# Designing an antibody Fv against general transcription factor II-I repeat domain-containing protein 1

Target sequence: GSSGSSGLREQVQDLFNKKYGEALGIKYPVQVPYKRIKSNPGSVIIEGLPPGIPFRKPCTFGSQNLERILAVADKIKFTVTRPFQGLIPKPDESGPSSG

Starting Fv, with heavy (H:) and light (L:) chains each numbered sequentially: VH: EVQLVESGGGLVQPGGSLRLSCAASGYNIRKHFMNWVRQAPGKGLEWVGRIHASNKLIQYSGKFKGRFTISADTSKNTAYLQMNSLRAEDTAVYYCAREMTASKDDDEVWGQGTLVTVSS VL: DIQMTQSPSSLSASVGDRVTITCRSSQSLRLSYGYVLLEWYQQKPGKAPKLLIYKADTLQSGVPSRFSGSGSGTDFTLTISSLQPEDFATYYCFQDLRLPPTFGQGTKVEIK

In silico complex, binder last:
Amino acid sequence: GSSGSSGLREQVQDLFNKKYGEALGIKYPVQVPYKRIKSNPGSVIIEGLPPGIPFRKPCTFGSQNLERILAVADKIKFTVTRPFQGLIPKPDESGPSSG
Amino acid sequence: EVQLVESGGGLVQPGGSLRLSCAASGYNIRKHFMNWVRQAPGKGLEWVGRIHASNKLIQYSGKFKGRFTISADTSKNTAYLQMNSLRAEDTAVYYCAREMTASKDDDEVWGQGTLVTVSS
Amino acid sequence: DIQMTQSPSSLSASVGDRVTITCRSSQSLRLSYGYVLLEWYQQKPGKAPKLLIYKADTLQSGVPSRFSGSGSGTDFTLTISSLQPEDFATYYCFQDLRLPPTFGQGTKVEIK
Repeated sequence: GSSGSSGLREQVQDLFNKKYGEALGIKYPVQVPYKRIKSNPGSVIIEGLPPGIPFRKPCTFGSQNLERILAVADKIKFTVTRPFQGLIPKPDESGPSSG
Repeated sequence: EVQLVESGGGLVQPGGSLRLSCAASGYNIRKHFMNWVRQAPGKGLEWVGRIHASNKLIQYSGKFKGRFTISADTSKNTAYLQMNSLRAEDTAVYYCAREMTASKDDDEVWGQGTLVTVSS
Repeated sequence: DIQMTQSPSSLSASVGDRVTITCRSSQSLRLSYGYVLLEWYQQKPGKAPKLLIYKADTLQSGVPSRFSGSGSGTDFTLTISSLQPEDFATYYCFQDLRLPPTFGQGTKVEIK
């Protein structure tokens, strides 16, 4: 069912955000800026993904690829060669405040 | 071994200026937030601000913005707190602290503190 | 700014007692990502603060297991299950979810 794939997507999303935050040298996960990385090749280097799996938003993968990514979580490494300005949210600025 | 050593504290008259240094060893300061935290005698802890040099991010408590400026010189592995227009209420021990990251090897580290006394 | 209010402001207890310190934030510290950036610090006289607990409930490496943290939202607790003589100190909670990060006013624990 969709709940299995949805849970796996969330886990991989959390994993990537954690690895990105680590690469930026901060104490919390940071949302990966997929569009900016795509537009700036080499700005963030991702290593340790399973063979044949490109770096993409987790929502674009099926459950089999999501499971393969999670199986090698400890091998995945992000390296930030040139950080994007303005992408790390200030802790207080964006509480969910709609409504 | 990661170590932080603050220096530059001392006695200064109201309205004066002082620059504190936080010299780091055992890691590269550009890769972590460096926080400044102060503590007035007999009082609690108060966050002043922080800098992440590689991310080019500097954040301040609004209480000190405009009088205090945080910077870093990565070639000297040193962070700075420039304090201007000092007031008696700025009398405190000033600490620098390397913020932890999500990595297991990046524990939080504090310096010993340096005392700033603002008095006539 | 988020106010962090600790209770009690001070306490005296005997070695072996269970000690509970509470911290209340003026706003919820819950992020939309499920993260809580709430920390507990210990400070002994003349020394720099030492991190004990991060993410509200996670023990820092090297910190004795008699220390534990709990809570979410606005109410948080630091517990020392069996107070030891070396636990005489002032304890601070600290939020880093919203700028500016803020400390509680502190709780002084005195050993009888």

None of these binders was made or assayed, so every structure and binding effect is a prediction.

## Trial 1

What does L:Ser32Tyr, in CDR-L1, do to the starting design?

Prediction: It outperforms the start in silico and becomes the current lead. Serine has no steady partner, whereas tyrosine lies against target Tyr28 and Pro91, ring-shaped residues that plausibly suit an aromatic neighbor. Elsewhere, L:Arg98 gains a salt bridge to target Asp92, and H:Leu57 leaves target Ile88.

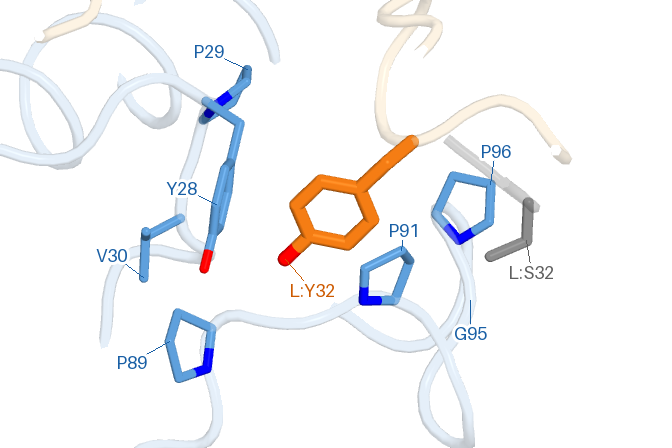
L:Ser32Tyr near target Tyr28, Pro29 and Pro91, with the old side chain gray, the new one orange and target residues blue. Here and below, any dashes link polar atoms that lie close in one sampled model; the text counts only contacts that most of the models share.

## Trial 2

How does L:Tyr33Arg, at the next position, fare?

Prediction: It ranks about level with the current lead and is not kept. Tyrosine rests on target Pro29, while arginine only grazes Glu10 and Asp14 on a target helix. The charges are complementary, but no salt bridge forms.

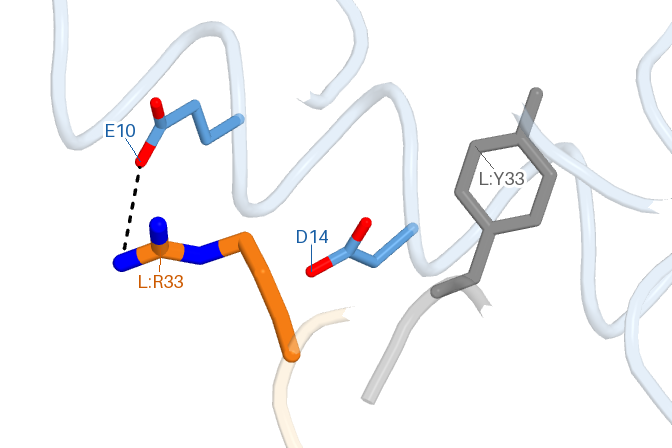
L:Tyr33Arg with target Glu10 and Asp14.

## Trial 3

What follows from combining H:Thr101Lys in CDR-H3 with L:Leu97Trp in CDR-L3?

Prediction: Predicted affinity decreases sharply, and both changes are dropped. In the current lead, threonine sits against target Gly25 and leucine skims target Lys90 and Pro91. The variant cannot be placed reliably on the target, so there are no new contacts to explain the loss. Either larger side chain might crowd the interface.

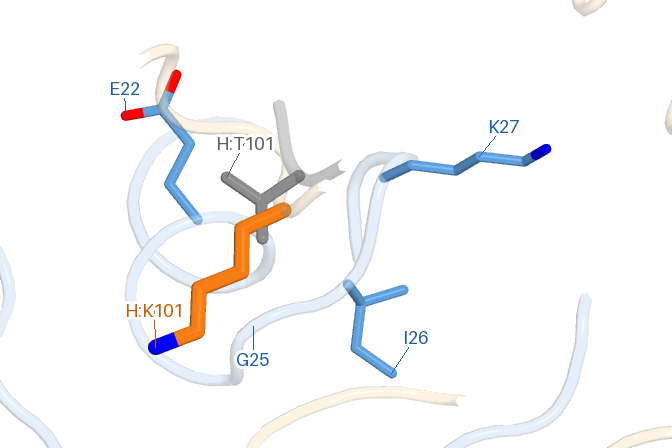
H:Thr101Lys with target Glu22, Gly25, Ile26 and Lys27.

## Trial 4

What happens when H:Asn55Leu, in CDR-H2, accompanies L:Tyr33Arg?

Prediction: The pair is predicted to improve binding and becomes the current lead. H:55 trades a hydrogen bond to the backbone of target Leu24 for nonpolar contact with Pro83 and Ile88. The Fv repositions, and L:Arg33 now forms salt bridges with target Glu10 and Asp14 and a hydrogen bond to the Glu93 backbone. Since arginine alone was neutral, leucine appears to make the difference, perhaps partly through the new orientation.

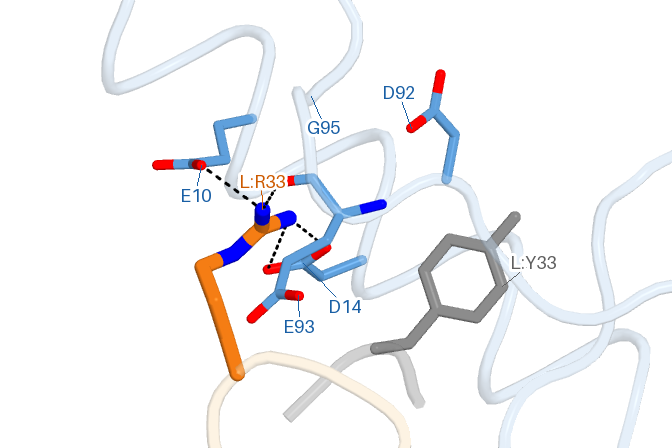
L:Tyr33Arg with target Glu10, Asp14 and Glu93.

## Trial 5

How do H:Met100Leu, in CDR-H3, and L:Arg33Asn compare with the current lead?

Prediction: Predicted affinity is essentially unchanged, and neither is adopted. Leucine lies along target Lys27 just as methionine does. Asparagine touches target Asp14 but gives up arginine's salt bridges. Those exposed charge pairs may be worth little, unless leucine offsets their loss.

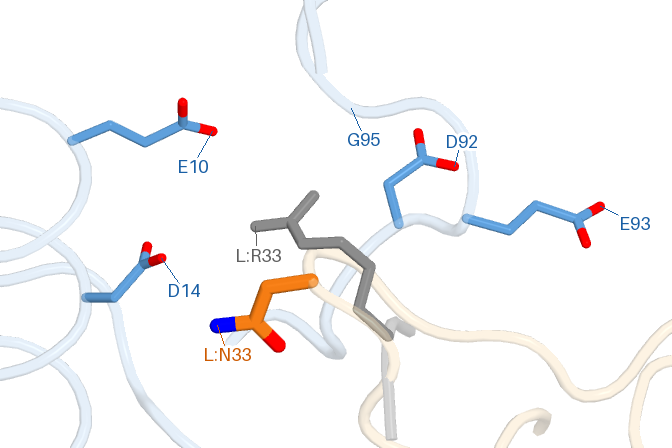
L:Arg33Asn with target Glu10, Asp14 and Glu93.

## Trial 6

What is the effect of H:His52Leu in CDR-H2 together with H:Ser103Trp in CDR-H3?

Prediction: The variant ranks far lower and is discarded. Leucine meets target Ile26 but cannot make histidine's hydrogen bond to the Leu24 backbone. Tryptophan extends serine's contact with target Glu22 to Lys18 and Pro29. The Fv also moves, separating H:Leu55 from target Ile88. The lost bond or the added bulk could be responsible.

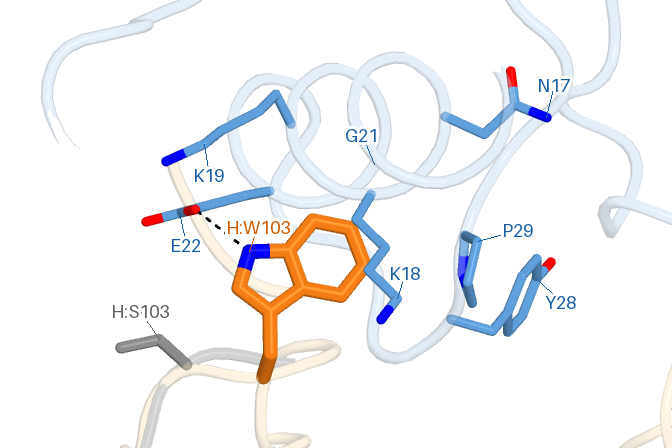
H:Ser103Trp with target Lys18, Glu22 and Pro29.

## Trial 7

What does H:Ala102Ile, in CDR-H3, do?

Prediction: This is a predicted gain, and it is carried forward. Alanine touches target Glu22 and bonds backbone to backbone with Ile26. Isoleucine keeps both interactions and also reaches Lys18, Gly21, Lys27, Tyr28 and Pro29. Its branched hydrocarbon seems to fill space between the target's helix and the following loop.

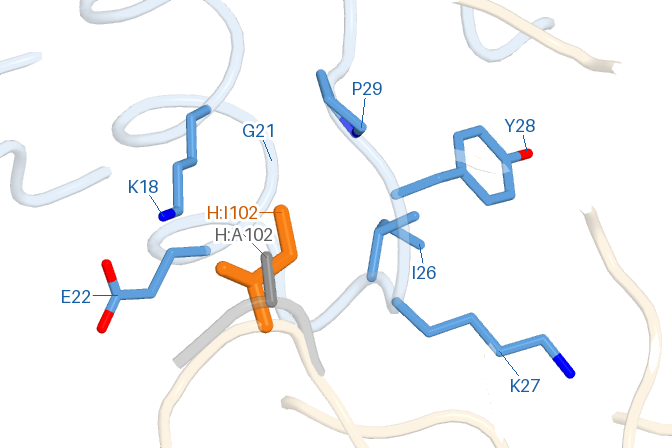
H:Ala102Ile among target Lys18, Gly21, Glu22, Ile26, Lys27, Tyr28 and Pro29.

## Trial 8

How does the design respond to H:Lys31Tyr in CDR-H1 plus L:Tyr35Asp in CDR-L1?

Prediction: It underperforms badly in silico, so the current lead stands. H:31 only brushes target Leu24 and Gly25 with either side chain. L:Tyr35 covers target Tyr28 and Pro29, whereas aspartate hardly reaches Pro29. Replacing a ring with a small charged group at this nonpolar patch is the likelier cause, though it is not tried alone.

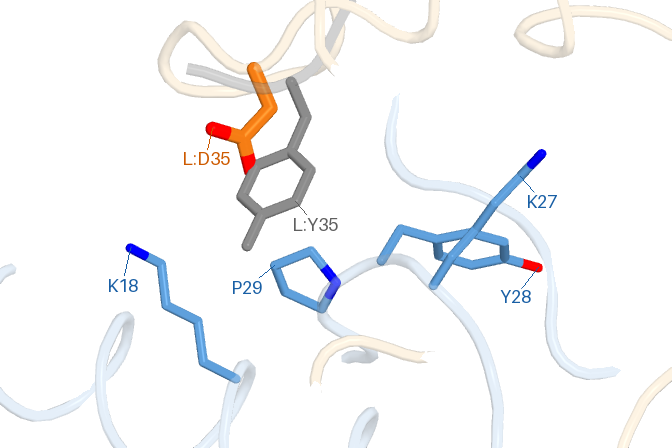
L:Tyr35Asp with target Tyr28 and Pro29.

## Trial 9

What comes of H:Ser103Arg?

Prediction: The ranking holds roughly steady, and serine stays. Both side chains touch target Glu22, but arginine forms no salt bridge with it. An opposite charge nearby does not guarantee a useful pairing.

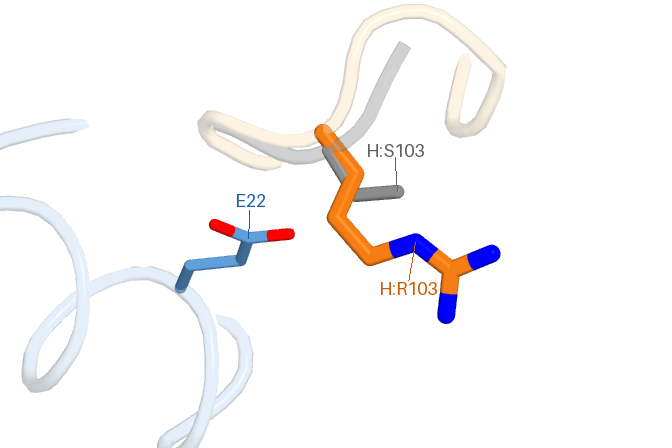
H:Ser103Arg beside target Glu22.

## Trial 10

What happens with H:Leu57Phe in CDR-H2 and the reversion L:Tyr32Ser?

Prediction: There is no clear predicted gain or loss, and the current lead remains. H:57 switches from target Ile88 to Leu87. Serine touches target Asp92, giving up tyrosine's hydrogen bond to Asp14 and its contact with Pro29 and Pro91. Either phenylalanine compensates, or L:Tyr32 matters less than it did in trial 1.

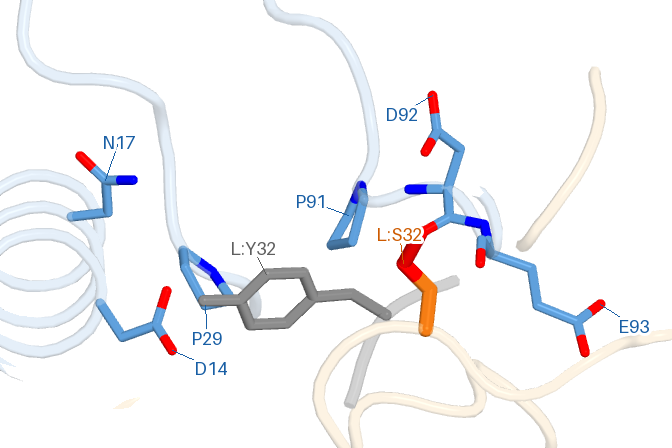
L:Tyr32Ser with target Asp14, Pro29, Pro91 and Asp92.

## Trial 11

How does H:Lys31Arg fare alongside L:Leu31Tyr in CDR-L1?

Prediction: Predicted affinity increases, making this the current lead. Arginine, like lysine, stays at the fringe of the interface. Tyrosine keeps leucine's contacts with target Tyr28 and Lys90, adds Pro91 and hydrogen-bonds to the Pro29 backbone. H:Leu55 also gains a backbone bond to target Gly86. A ring with a polar tip plausibly suits the L:31 site, but the credit belongs to the pair.

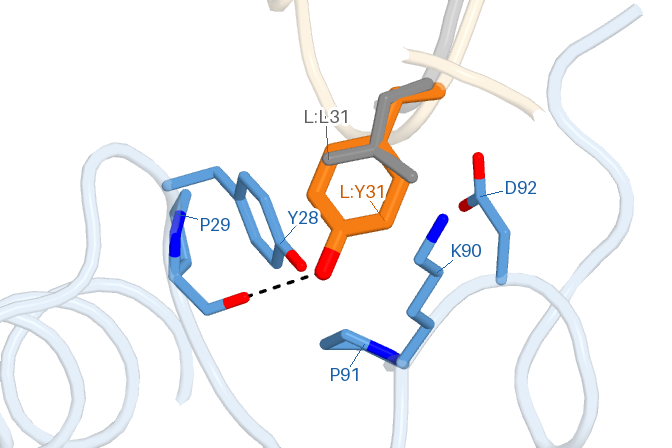
L:Leu31Tyr with target Tyr28, Pro29, Lys90 and Pro91.

## Trial 12

What results from L:Tyr32Phe and L:Glu39Trp, both in CDR-L1?

Prediction: Together they are predicted to impair binding and are left out. Lacking the hydroxyl, phenylalanine loses hydrogen bonds to target Asp14 and Asn17, and it also leaves Pro29 and Pro91. Tryptophan touches target Lys27 but cannot replace glutamate's salt bridge, although H:Glu99 gains one. Trial 10 tolerated losing L:Tyr32, which casts some suspicion on the tryptophan.

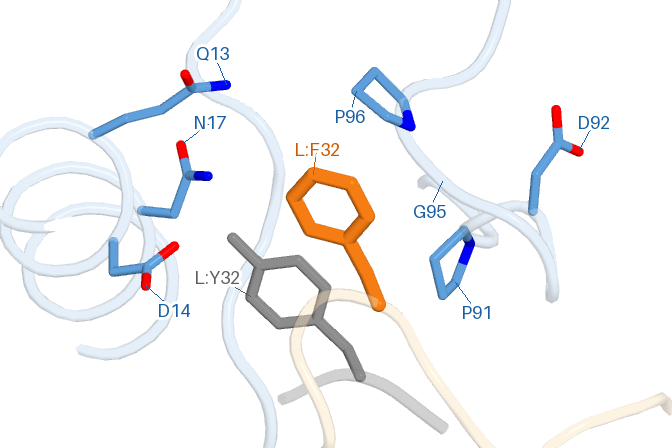
L:Tyr32Phe with target Asp14, Asn17 and Pro91.

## Trial 13

What does H:Leu55Asp do?

Prediction: It ranks lower, so leucine is retained. Aspartate still touches target Ile88, but the backbone bond to Gly86 disappears and several CDR-L1 contacts loosen. A carboxylate is probably a poor partner for this nonpolar loop, consistent with leucine's advantage over asparagine in trial 4.

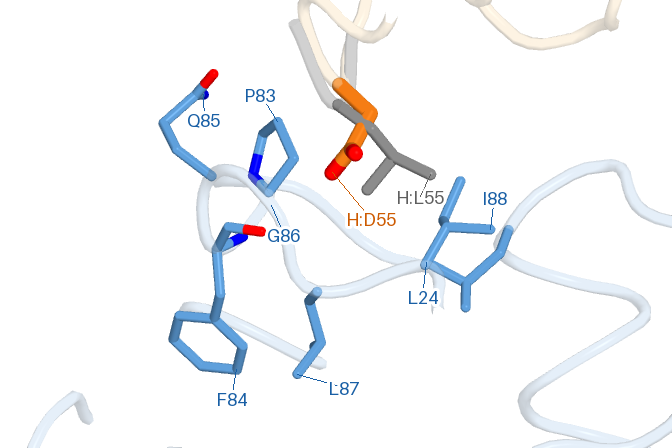
H:Leu55Asp with target Pro83, Gly86 and Ile88.

## Trial 14

How do H:His52Phe and L:Tyr31His fare together?

Prediction: They bring a large predicted loss and are not kept. Phenylalanine lies against target Gly25 and Ile26 without the hydrogen bond to Leu24. The smaller histidine at L:31 only skims target Tyr28 and Pro91 and loses the bond to Pro29. As in trial 6, removing H:His52 coincides with a steep drop, but a second change again clouds the cause.

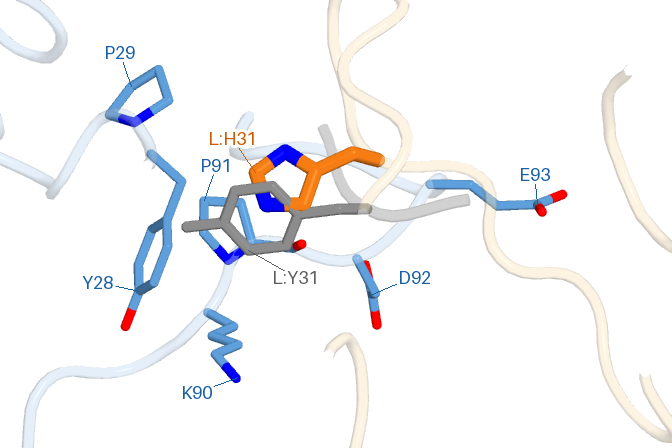
L:Tyr31His with target Tyr28, Pro29, Lys90 and Pro91.

## Trial 15

What is the effect of H:Lys56Gly with H:Leu57Ile, both in CDR-H2?

Prediction: The pair outperforms the current lead in silico and replaces it. Glycine gives up most of lysine's contact with target Gln85, while the H:Ser54 backbone gains a hydrogen bond to that residue. Isoleucine keeps target Ile88 and adds Gly86. Glycine's flexibility may let the loop settle closer, though the two changes cannot be separated.

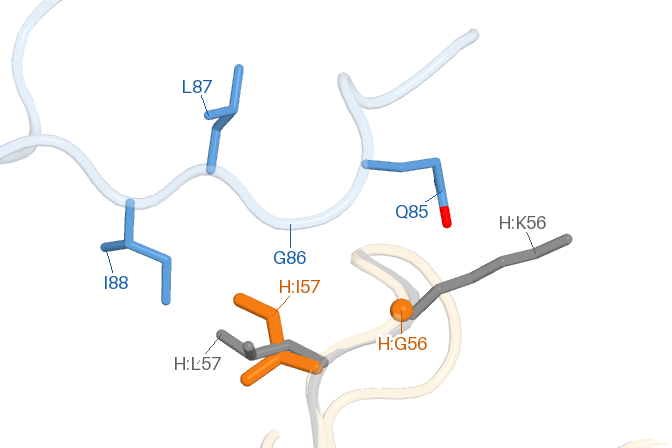
H:Lys56Gly and H:Leu57Ile with target Gln85, Gly86, Leu87 and Ile88.

## What the predictions favor

The best design, from trial 15, ranks far higher than the start and has a confidently modelled interface. It carries H:Lys31Arg, H:Asn55Leu, H:Lys56Gly, H:Leu57Ile, H:Ala102Ile, L:Leu31Tyr, L:Ser32Tyr and L:Tyr33Arg.

Final sequence: VH: EVQLVESGGGLVQPGGSLRLSCAASGYNIRRHFMNWVRQAPGKGLEWVGRIHASLGIIQYSGKFKGRFTISADTSKNTAYLQMNSLRAEDTAVYYCAREMTISKDDDEVWGQGTLVTVSS VL: DIQMTQSPSSLSASVGDRVTITCRSSQSLRYYRGYVLLEWYQQKPGKAPKLLIYKADTLQSGVPSRFSGSGSGTDFTLTISSLQPEDFATYYCFQDLRLPPTFGQGTKVEIK

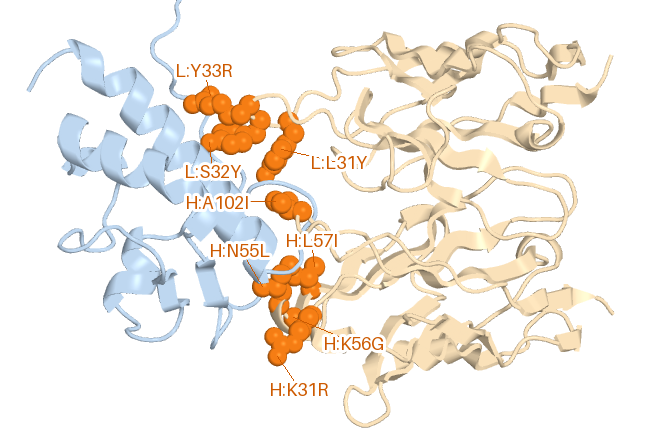
The final complex, with the target pale blue, the binder pale orange and side chains that differ from the start as orange spheres.

The predictions favor branched nonpolar side chains in two places: H:Ile102 between the target's Lys18–Glu22 helix and its Ile26–Pro29 loop, and H:Leu55 and H:Ile57 against target Ile88. Tyrosines at L:31, L:32 and L:35 suit the surface formed by target Tyr28, Pro29 and Pro91, although L:32 may be replaceable.

Polar partners that appear worth keeping are H:His52 for the target Leu24 backbone, and L:Glu39 and L:Asp96 for target Lys27. Arginine at L:33 complements target Glu10 and Asp14 but seems optional, and at H:103 it adds no predicted benefit.

The predictions argue against aspartate at H:55. With less certainty, because the changes came in pairs, they also disfavor nonpolar replacements for H:His52, smaller polar residues at L:31 or L:35, lysine at H:101, and tryptophan at H:103, L:39 or L:97.